# Substitutions in a minibinder for a Streptomyces DUF1905 protein

Our target was a DUF1905 domain-containing protein from an unclassified Streptomyces.

Target sequence: MFGDSGYLGCARLVVEGEVTRVAPVSGGAEVWVTLRVTHTYKADRPAKEAVVALTGPLGFGVGDHVLVAVPRRADGTGAWLVGERAIAPQRDRIARALPASRAAACG

Starting minibinder: MNRLADGDYLFEIDGEYVAIRDRRSSRIIAGYRIDADGELSEMVNDWLEDIDDPALRRRLERMFDRMVEIVRRDPERRDSLTIDDLR

Co-folded model of the target and the binder:
């Protein structure tokens, strides 16, 4: 997924960061997550902080290092990985896939 | 939590967070975190662009901007706001 140019081409945000806040949405399936961004692979507006709404059980919490992709479309699939062991193999895959992803159509 | 209905959309106020929810998909499609100083952090998951009808999109944006401004400037109103306050 993270190494797929089609998926990356239809992501609005692809970043690594430390989780600084986690707040479940009352009455919903989402969780508000705030990241202190440590590395940006792709962002419409790069920033040191990202606030995202993620669906379902996260498997991570405050203090964890994560790699997150947010889809450009509402019906798109978000993705995340937790911890260095899971993230490290993906860094080179993302770097290799990003150039081609810029030519991919999102739609 | 305060939840204000306008057709297929819900305008939600939940602690530090304000959002629009699409009732059909049950997904949050826009949001902000408002800190204690009133500073906004915009949600990256902004899918108002997926709304094909430009008039509807602009109306939702205006209503959301109005809700955010009211809540930011007058936090005591968050539990008493009504949908008519946003129109």
């Amino acid at each position: 997924m993270f190494g797929d140019s089609g998926y990356l081409g239809c992501a609005r945000l692809v970043v690594e960061g430390e989780v600084t806040r986690v707040a479940p949405v009352s009455g919903g399936a989402e969780v508000w997550v705030t990241l202190r961004v440590t590395h940006t692979y792709k962002a419409d507006r790069p920033a040191k902080e990202a606030v995202v709404a993620l669906t379902g059980p996260l498997g991570f919490g405050v203090g964890d290092h994560v790699l997150v992709a947010v889809p450009r479309r509402a019906d798109g699939t978000g993705a995340w990985l937790v911890g260095e062991r899971a993230i490290a193999p993906q860094r080179d895959r993302i770097a290799r896939a990003l150039p081609a992803s810029r030519a991919a159509a999102c739609g | 939590m305060n939840r204000l209905a306008d057709g297929d959309y819900l305008f939600e106020i939940d602690g530090e967070y304000v959002a629009i929810r699409d009732r059909r998909s049950s997904r949050i499609i826009a949001g902000y975190r408002i800190d204690a100083d009133g500073e906004l952090s915009e949600m990256v998951n902004d899918w108002l662009e997926d709304i094909d009808d430009p008039a509807l999109r602009r109306r939702l944006e205006r209503m959301f901007d109005r809700m955010v401004e009211i809540v930011r400037r007058d936090p005591e109103r968050r539990d008493s706001l009504t949908i008519d306050d946003l129109r």

Every structure and binding outcome you will meet here was computed, and none was measured in an experiment.

## D14N

Let's begin on the binder's second strand. After D14N, the binder was predicted to hold the target more loosely than the starting design, our baseline. D14 had hydrogen-bonded to the target's loop residue S26, including its backbone, whereas asparagine only grazed target P24, V25 and S26. Elsewhere, binder R33 lost its hydrogen bond to target T34, and binder W47 came off target P71. The two side chains are nearly the same shape, so the charged carboxylate was probably the better acceptor for this loop.

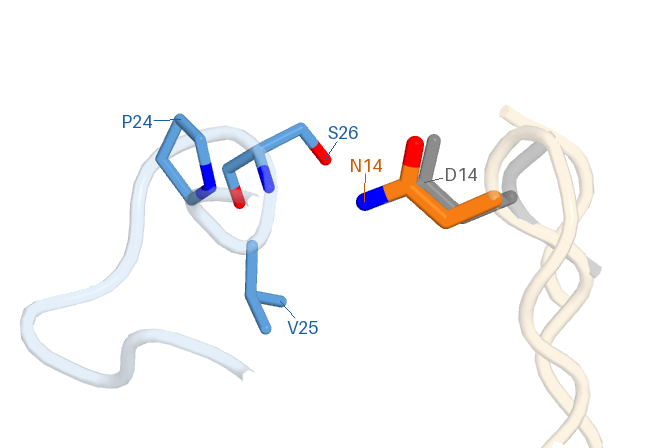
D14N beside target P24, V25 and S26, with the old side chain in gray, the new one in orange and target residues in blue. These views use one predicted model apiece and draw its polar contacts as dashes; the text goes by what most predictions agree on, which may be fewer bonds.

## S41Y

With S41Y, on the fifth strand, the target was expected to be held about equally tightly. Serine had hydrogen-bonded to target E49. Tyrosine merely brushed target E49 and V51, and binder W47 again lost its packing against target P71. Apparently the serine's bond could be spared, at least with a large residue in its place. We kept S41.

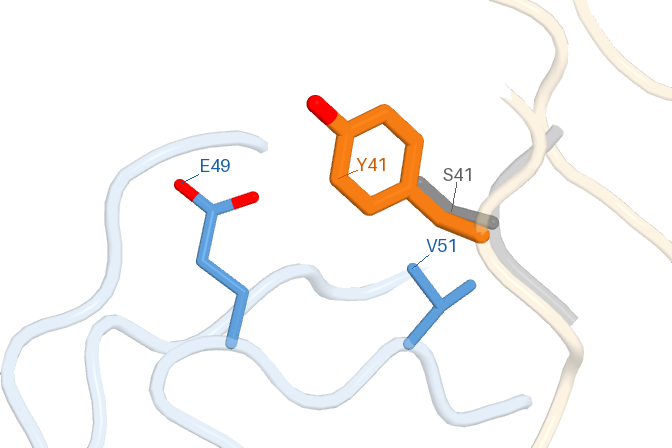
S41Y with target E49 and V51.

## W47I and D50Y

This candidate carried two loop substitutions, W47I and D50Y, and its predicted binding was judged far worse than the baseline's. W47 had lain against target P71, R73 and A74 while hydrogen-bonding to the backbone of P71 and R72. Binder D50 had bonded to the backbone of target A74. The candidate could not be placed reliably on the target, so we had no new contacts to inspect. Losing a broad aromatic face could plausibly have done the damage, but we could not separate the two substitutions.

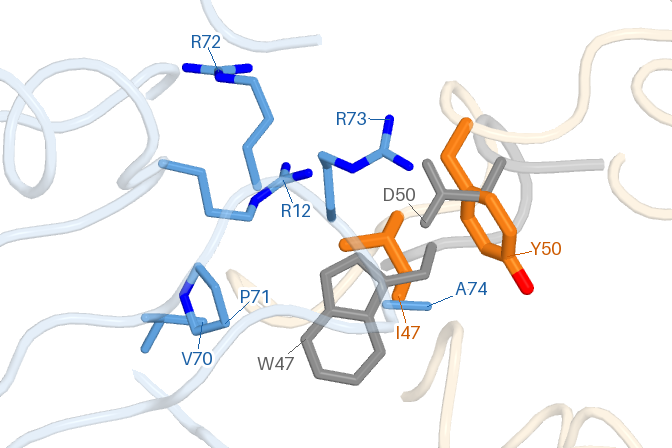
W47I and D50Y with target R12 and the stretch from V70 to A74.

## N45F

The computed verdict on N45F was reduced binding. In the binder's loop, N45 had hydrogen-bonded to the backbone of target A53 and rested against V70. Phenylalanine packed against target W32, V52 and A53, but its ring could not supply that bond. Binder R33, S41 and E42 also lost their polar links to target T34, E49 and R45, respectively. The greasy contact seemed a poor exchange, and the baseline stayed.

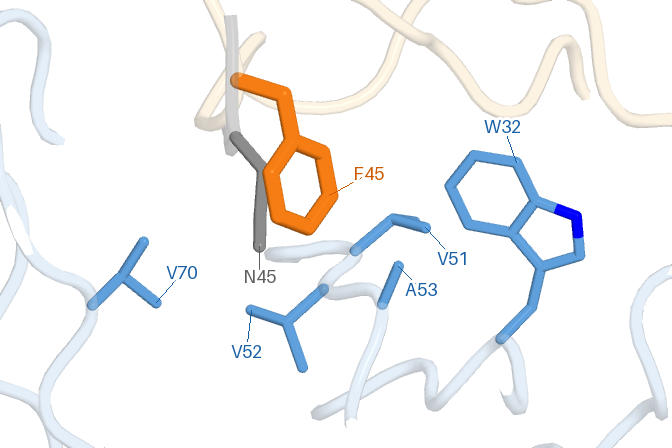
N45F among target W32, V51, V52, A53 and V70.

## D14L

Now back to position 14. All told, the D14L candidate was modelled to bind more weakly. Leucine packed against target V25 and S26 but gave up the aspartate's hydrogen bonding. As with asparagine, the links from binder R33 to target T34 and from binder W47 to target P71 disappeared. Neither an amide nor a hydrocarbon had matched D14, which suggested that this loop preferred the carboxylate.

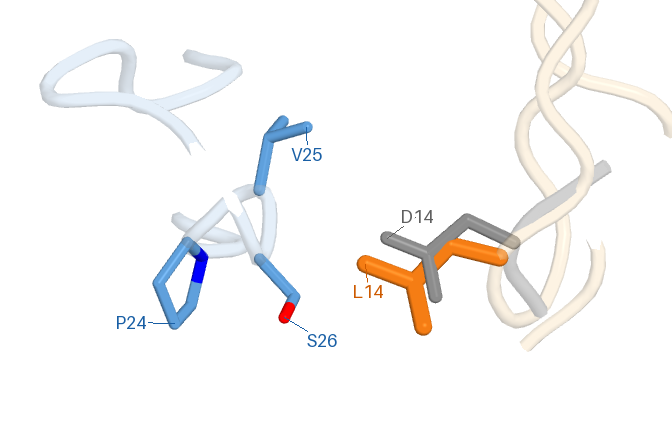
D14L beside target P24, V25 and S26.

## S26N

S26N, on the binder's fourth strand, was expected to strengthen the complex. Notice that this was the binder's own S26. The serine had made only glancing contact with target E30, and the asparagine did the same, so the contacts did not explain the gain. This candidate became the baseline.

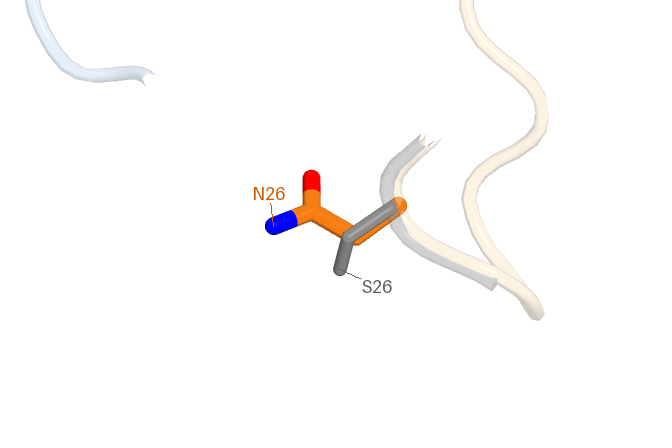
S26N on the binder, with no target residue close enough to be drawn.

## E42M

After E42M, the predicted grip on the target was about as tight as the baseline's. Binder E42, on the fifth strand, had formed a salt bridge with target R45 in the starting design, but in this baseline it only skimmed target V51. Methionine skimmed target R45 and V51. With so little engagement either way, the charge seemed to matter little, and we kept glutamate.

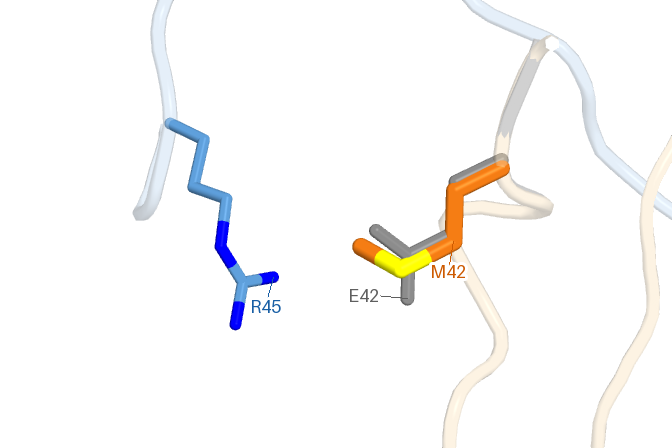
E42M near target R45.

## N45F with S26N in place

When N45F was tried on the baseline carrying S26N, the target was predicted to be held far more weakly. This time the ring settled against target V52 and V70, again at the cost of the hydrogen bond to the A53 backbone. Binder R33 and S41 lost their bonds to target T34 and E49, and binder M43 left target W32. On both backgrounds, the bulky ring appeared to unsettle contacts beyond its own site.

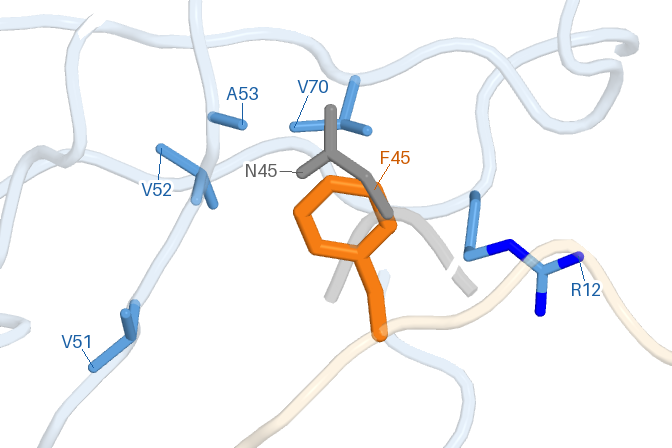
N45F with target R12, V51, V52, A53 and V70.

## W47Y

Next came W47Y, whose computed binding was judged better than the baseline's. Tryptophan had hydrogen-bonded to the backbone of target P71 and R72 and packed against P71, R73 and A74. Tyrosine kept the bond to P71 and packed against target R12, R72, R73 and A74. Aromatic faces sit well against the long side chains of arginines, and the smaller ring may have fitted this patch more comfortably. We carried Y47 forward alongside N26.

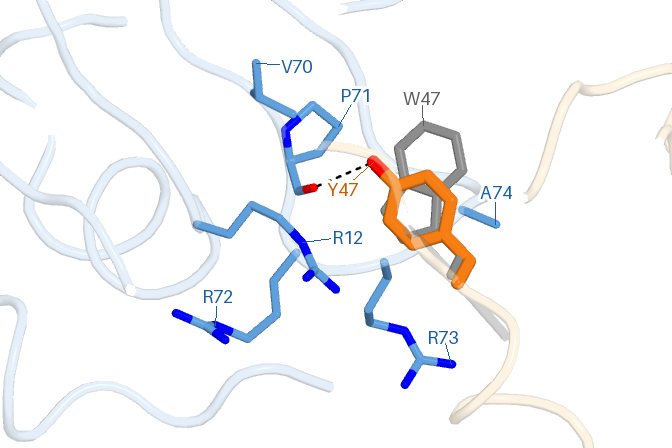
W47Y with target R12 and the stretch from V70 to A74.

## V44G

For V44G, the predicted verdict was greatly reduced binding. This binder loop residue had paired its backbone with that of target V51, while its side chain nestled against target R12, L13 and V52. Glycine kept the backbone hydrogen bond but lost the packing. That bond alone was evidently insufficient, perhaps because glycine left a hollow and made the loop more flexible. The baseline kept its valine.

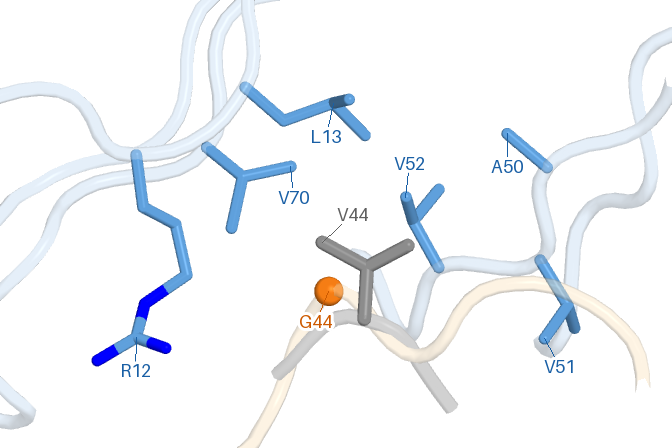
V44G among target R12, L13, A50, V51, V52 and V70.

## M43A and V44A

Here M43A and V44A were made together in that same loop. Overall, the candidate was predicted to bind more strongly. M43 had packed against target W32, and A43 touched both W32 and V51. A44 preserved the backbone bond to target V51 and its contact with L13, trading R12 and V52 for V70. Binder I28 lost a backbone hydrogen bond to target E30.

Smaller side chains may have let the loop sit closer, with a methyl at 44 providing the packing that glycine lacked. We could not credit either substitution alone, and both entered the baseline.

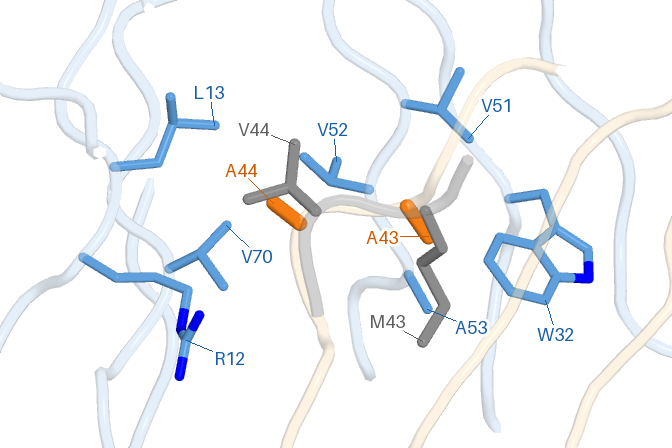
M43A and V44A with target R12, L13, W32, V51, V52, A53 and V70.

## Y17M

Y17M, on the third strand, was expected to weaken the complex. Tyrosine had covered target A23 and W32, while methionine reached only W32. Binder E49 gained a salt bridge with target R12, but binder R33 lost its bond to target T34. A flexible chain probably covered this patch of the target's sheet less well than a flat ring, so we retained Y17.

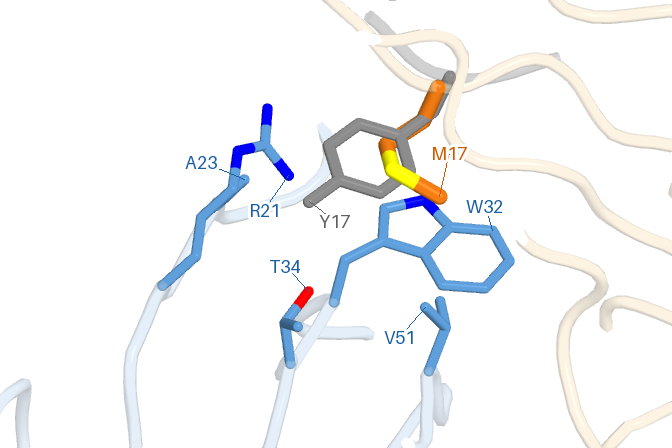
Y17M with target R21, A23, W32, T34 and V51.

## Y47F

After Y47F, the binder was modelled to hold on about as tightly as the baseline. Removing the hydroxyl removed the hydrogen bond to the backbone of target P71, but phenylalanine packed against P71 as well as R72, R73 and A74. I took this to mean that the ring mattered more than the hydroxyl. Tyrosine stayed.

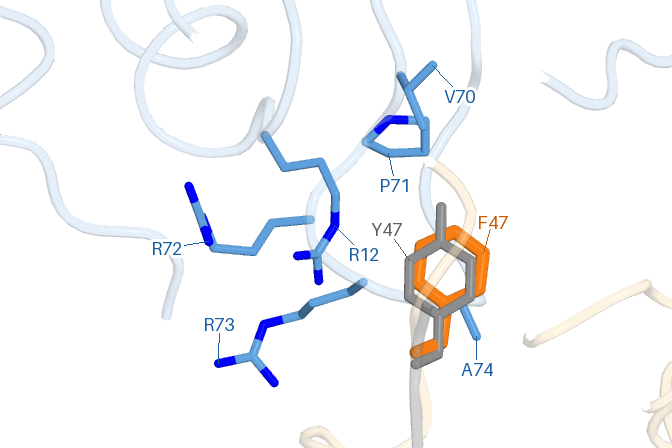
Y47F with target R12 and the stretch from V70 to A74.

## S41G

With S41G, the target was expected to be held far more weakly. Serine had been hydrogen-bonded to target E49, and the glycine candidate yielded no trustworthy arrangement of the complex. Remember that tyrosine had lost the same bond at little apparent cost. A likelier explanation was that glycine, a poor strand former, loosened the binder's fifth strand. We left S41 in place.

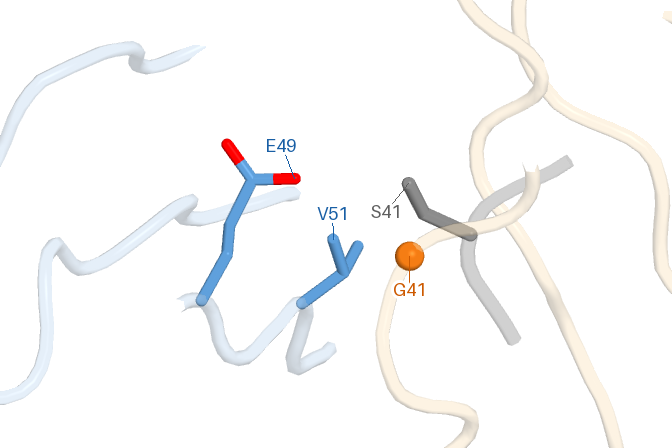
S41G with target E49 and V51.

## Y17R

The predicted binding of Y17R was judged far worse than the baseline's. Tyrosine had rested on target A23 and W32, but with arginine the binder's position became too uncertain to read contacts. A positive charge may have been unwelcome on that nonpolar patch, close to target R21. Together with the methionine result, this argued for keeping the ring.

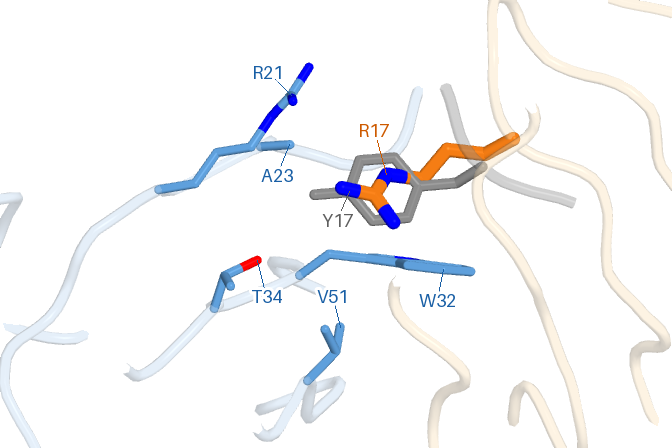
Y17R with target R21, A23, W32, T34 and V51.

## V18L

The computed verdict on V18L was essentially unchanged binding. On the third strand, valine had only just reached target W32, and leucine made no consistent contact with the target. Neighbouring side chains on a strand usually point opposite ways, so this one probably faced away from the surface used by binder Y17 and A19. The baseline stood.

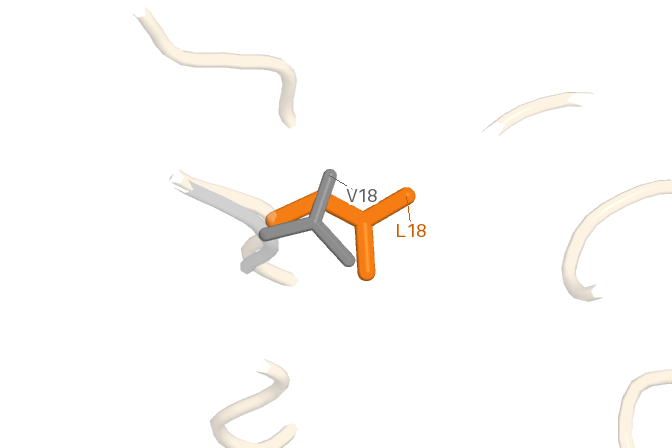
V18L on the binder, with no target residue close enough to be drawn.

## The final design and what the target favored

The best design overall carried S26N, M43A, V44A and W47Y. It was predicted to bind far better than the starting design, with a confidently modelled interface.

Final sequence: MNRLADGDYLFEIDGEYVAIRDRRSNRIIAGYRIDADGELSEAANDYLEDIDDPALRRRLERMFDRMVEIVRRDPERRDSLTIDDLR

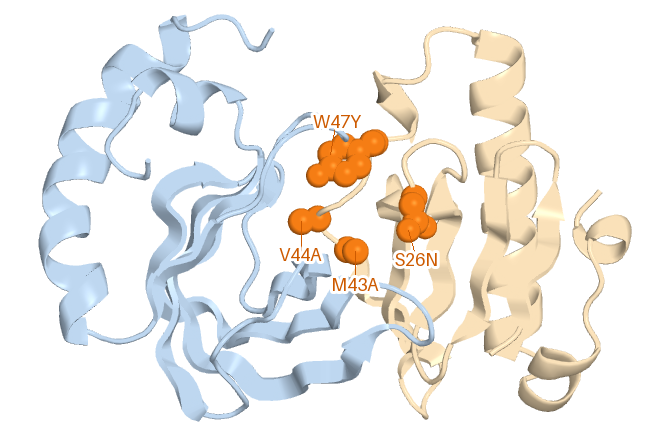
The whole final complex, with the target in pale blue, the binder in pale orange and side chains that differ from the start as orange spheres.

So what should you take away? On the target's sheet, the predictions favored an aromatic ring at binder position 17 over target A23 and W32, with binder A19 and I28 also packing against W32. At the edge, they favored aspartate at 14, hydrogen-bonded to target S26. They also preferred asparagine at binder position 26, for reasons the contacts did not reveal.

In the binder's loop, the predictions favored alanines together at 43 and 44, with the backbone of 44 paired to target V51. They preferred asparagine at 45 for the backbone of target A53, and tyrosine or phenylalanine at 47 against target R72, R73 and A74. Salt bridges from binder E16, R21 and R33 to target R21, E30 and E49, respectively, were present in the final model, but those positions were never varied.

Binder positions 18 and 42 tolerated the substitutions tried, and 41 accepted tyrosine. The predictions argued against glycine at 41 or 44, phenylalanine at 45, asparagine or leucine at 14, methionine and especially arginine at 17, and the combination of W47I with D50Y.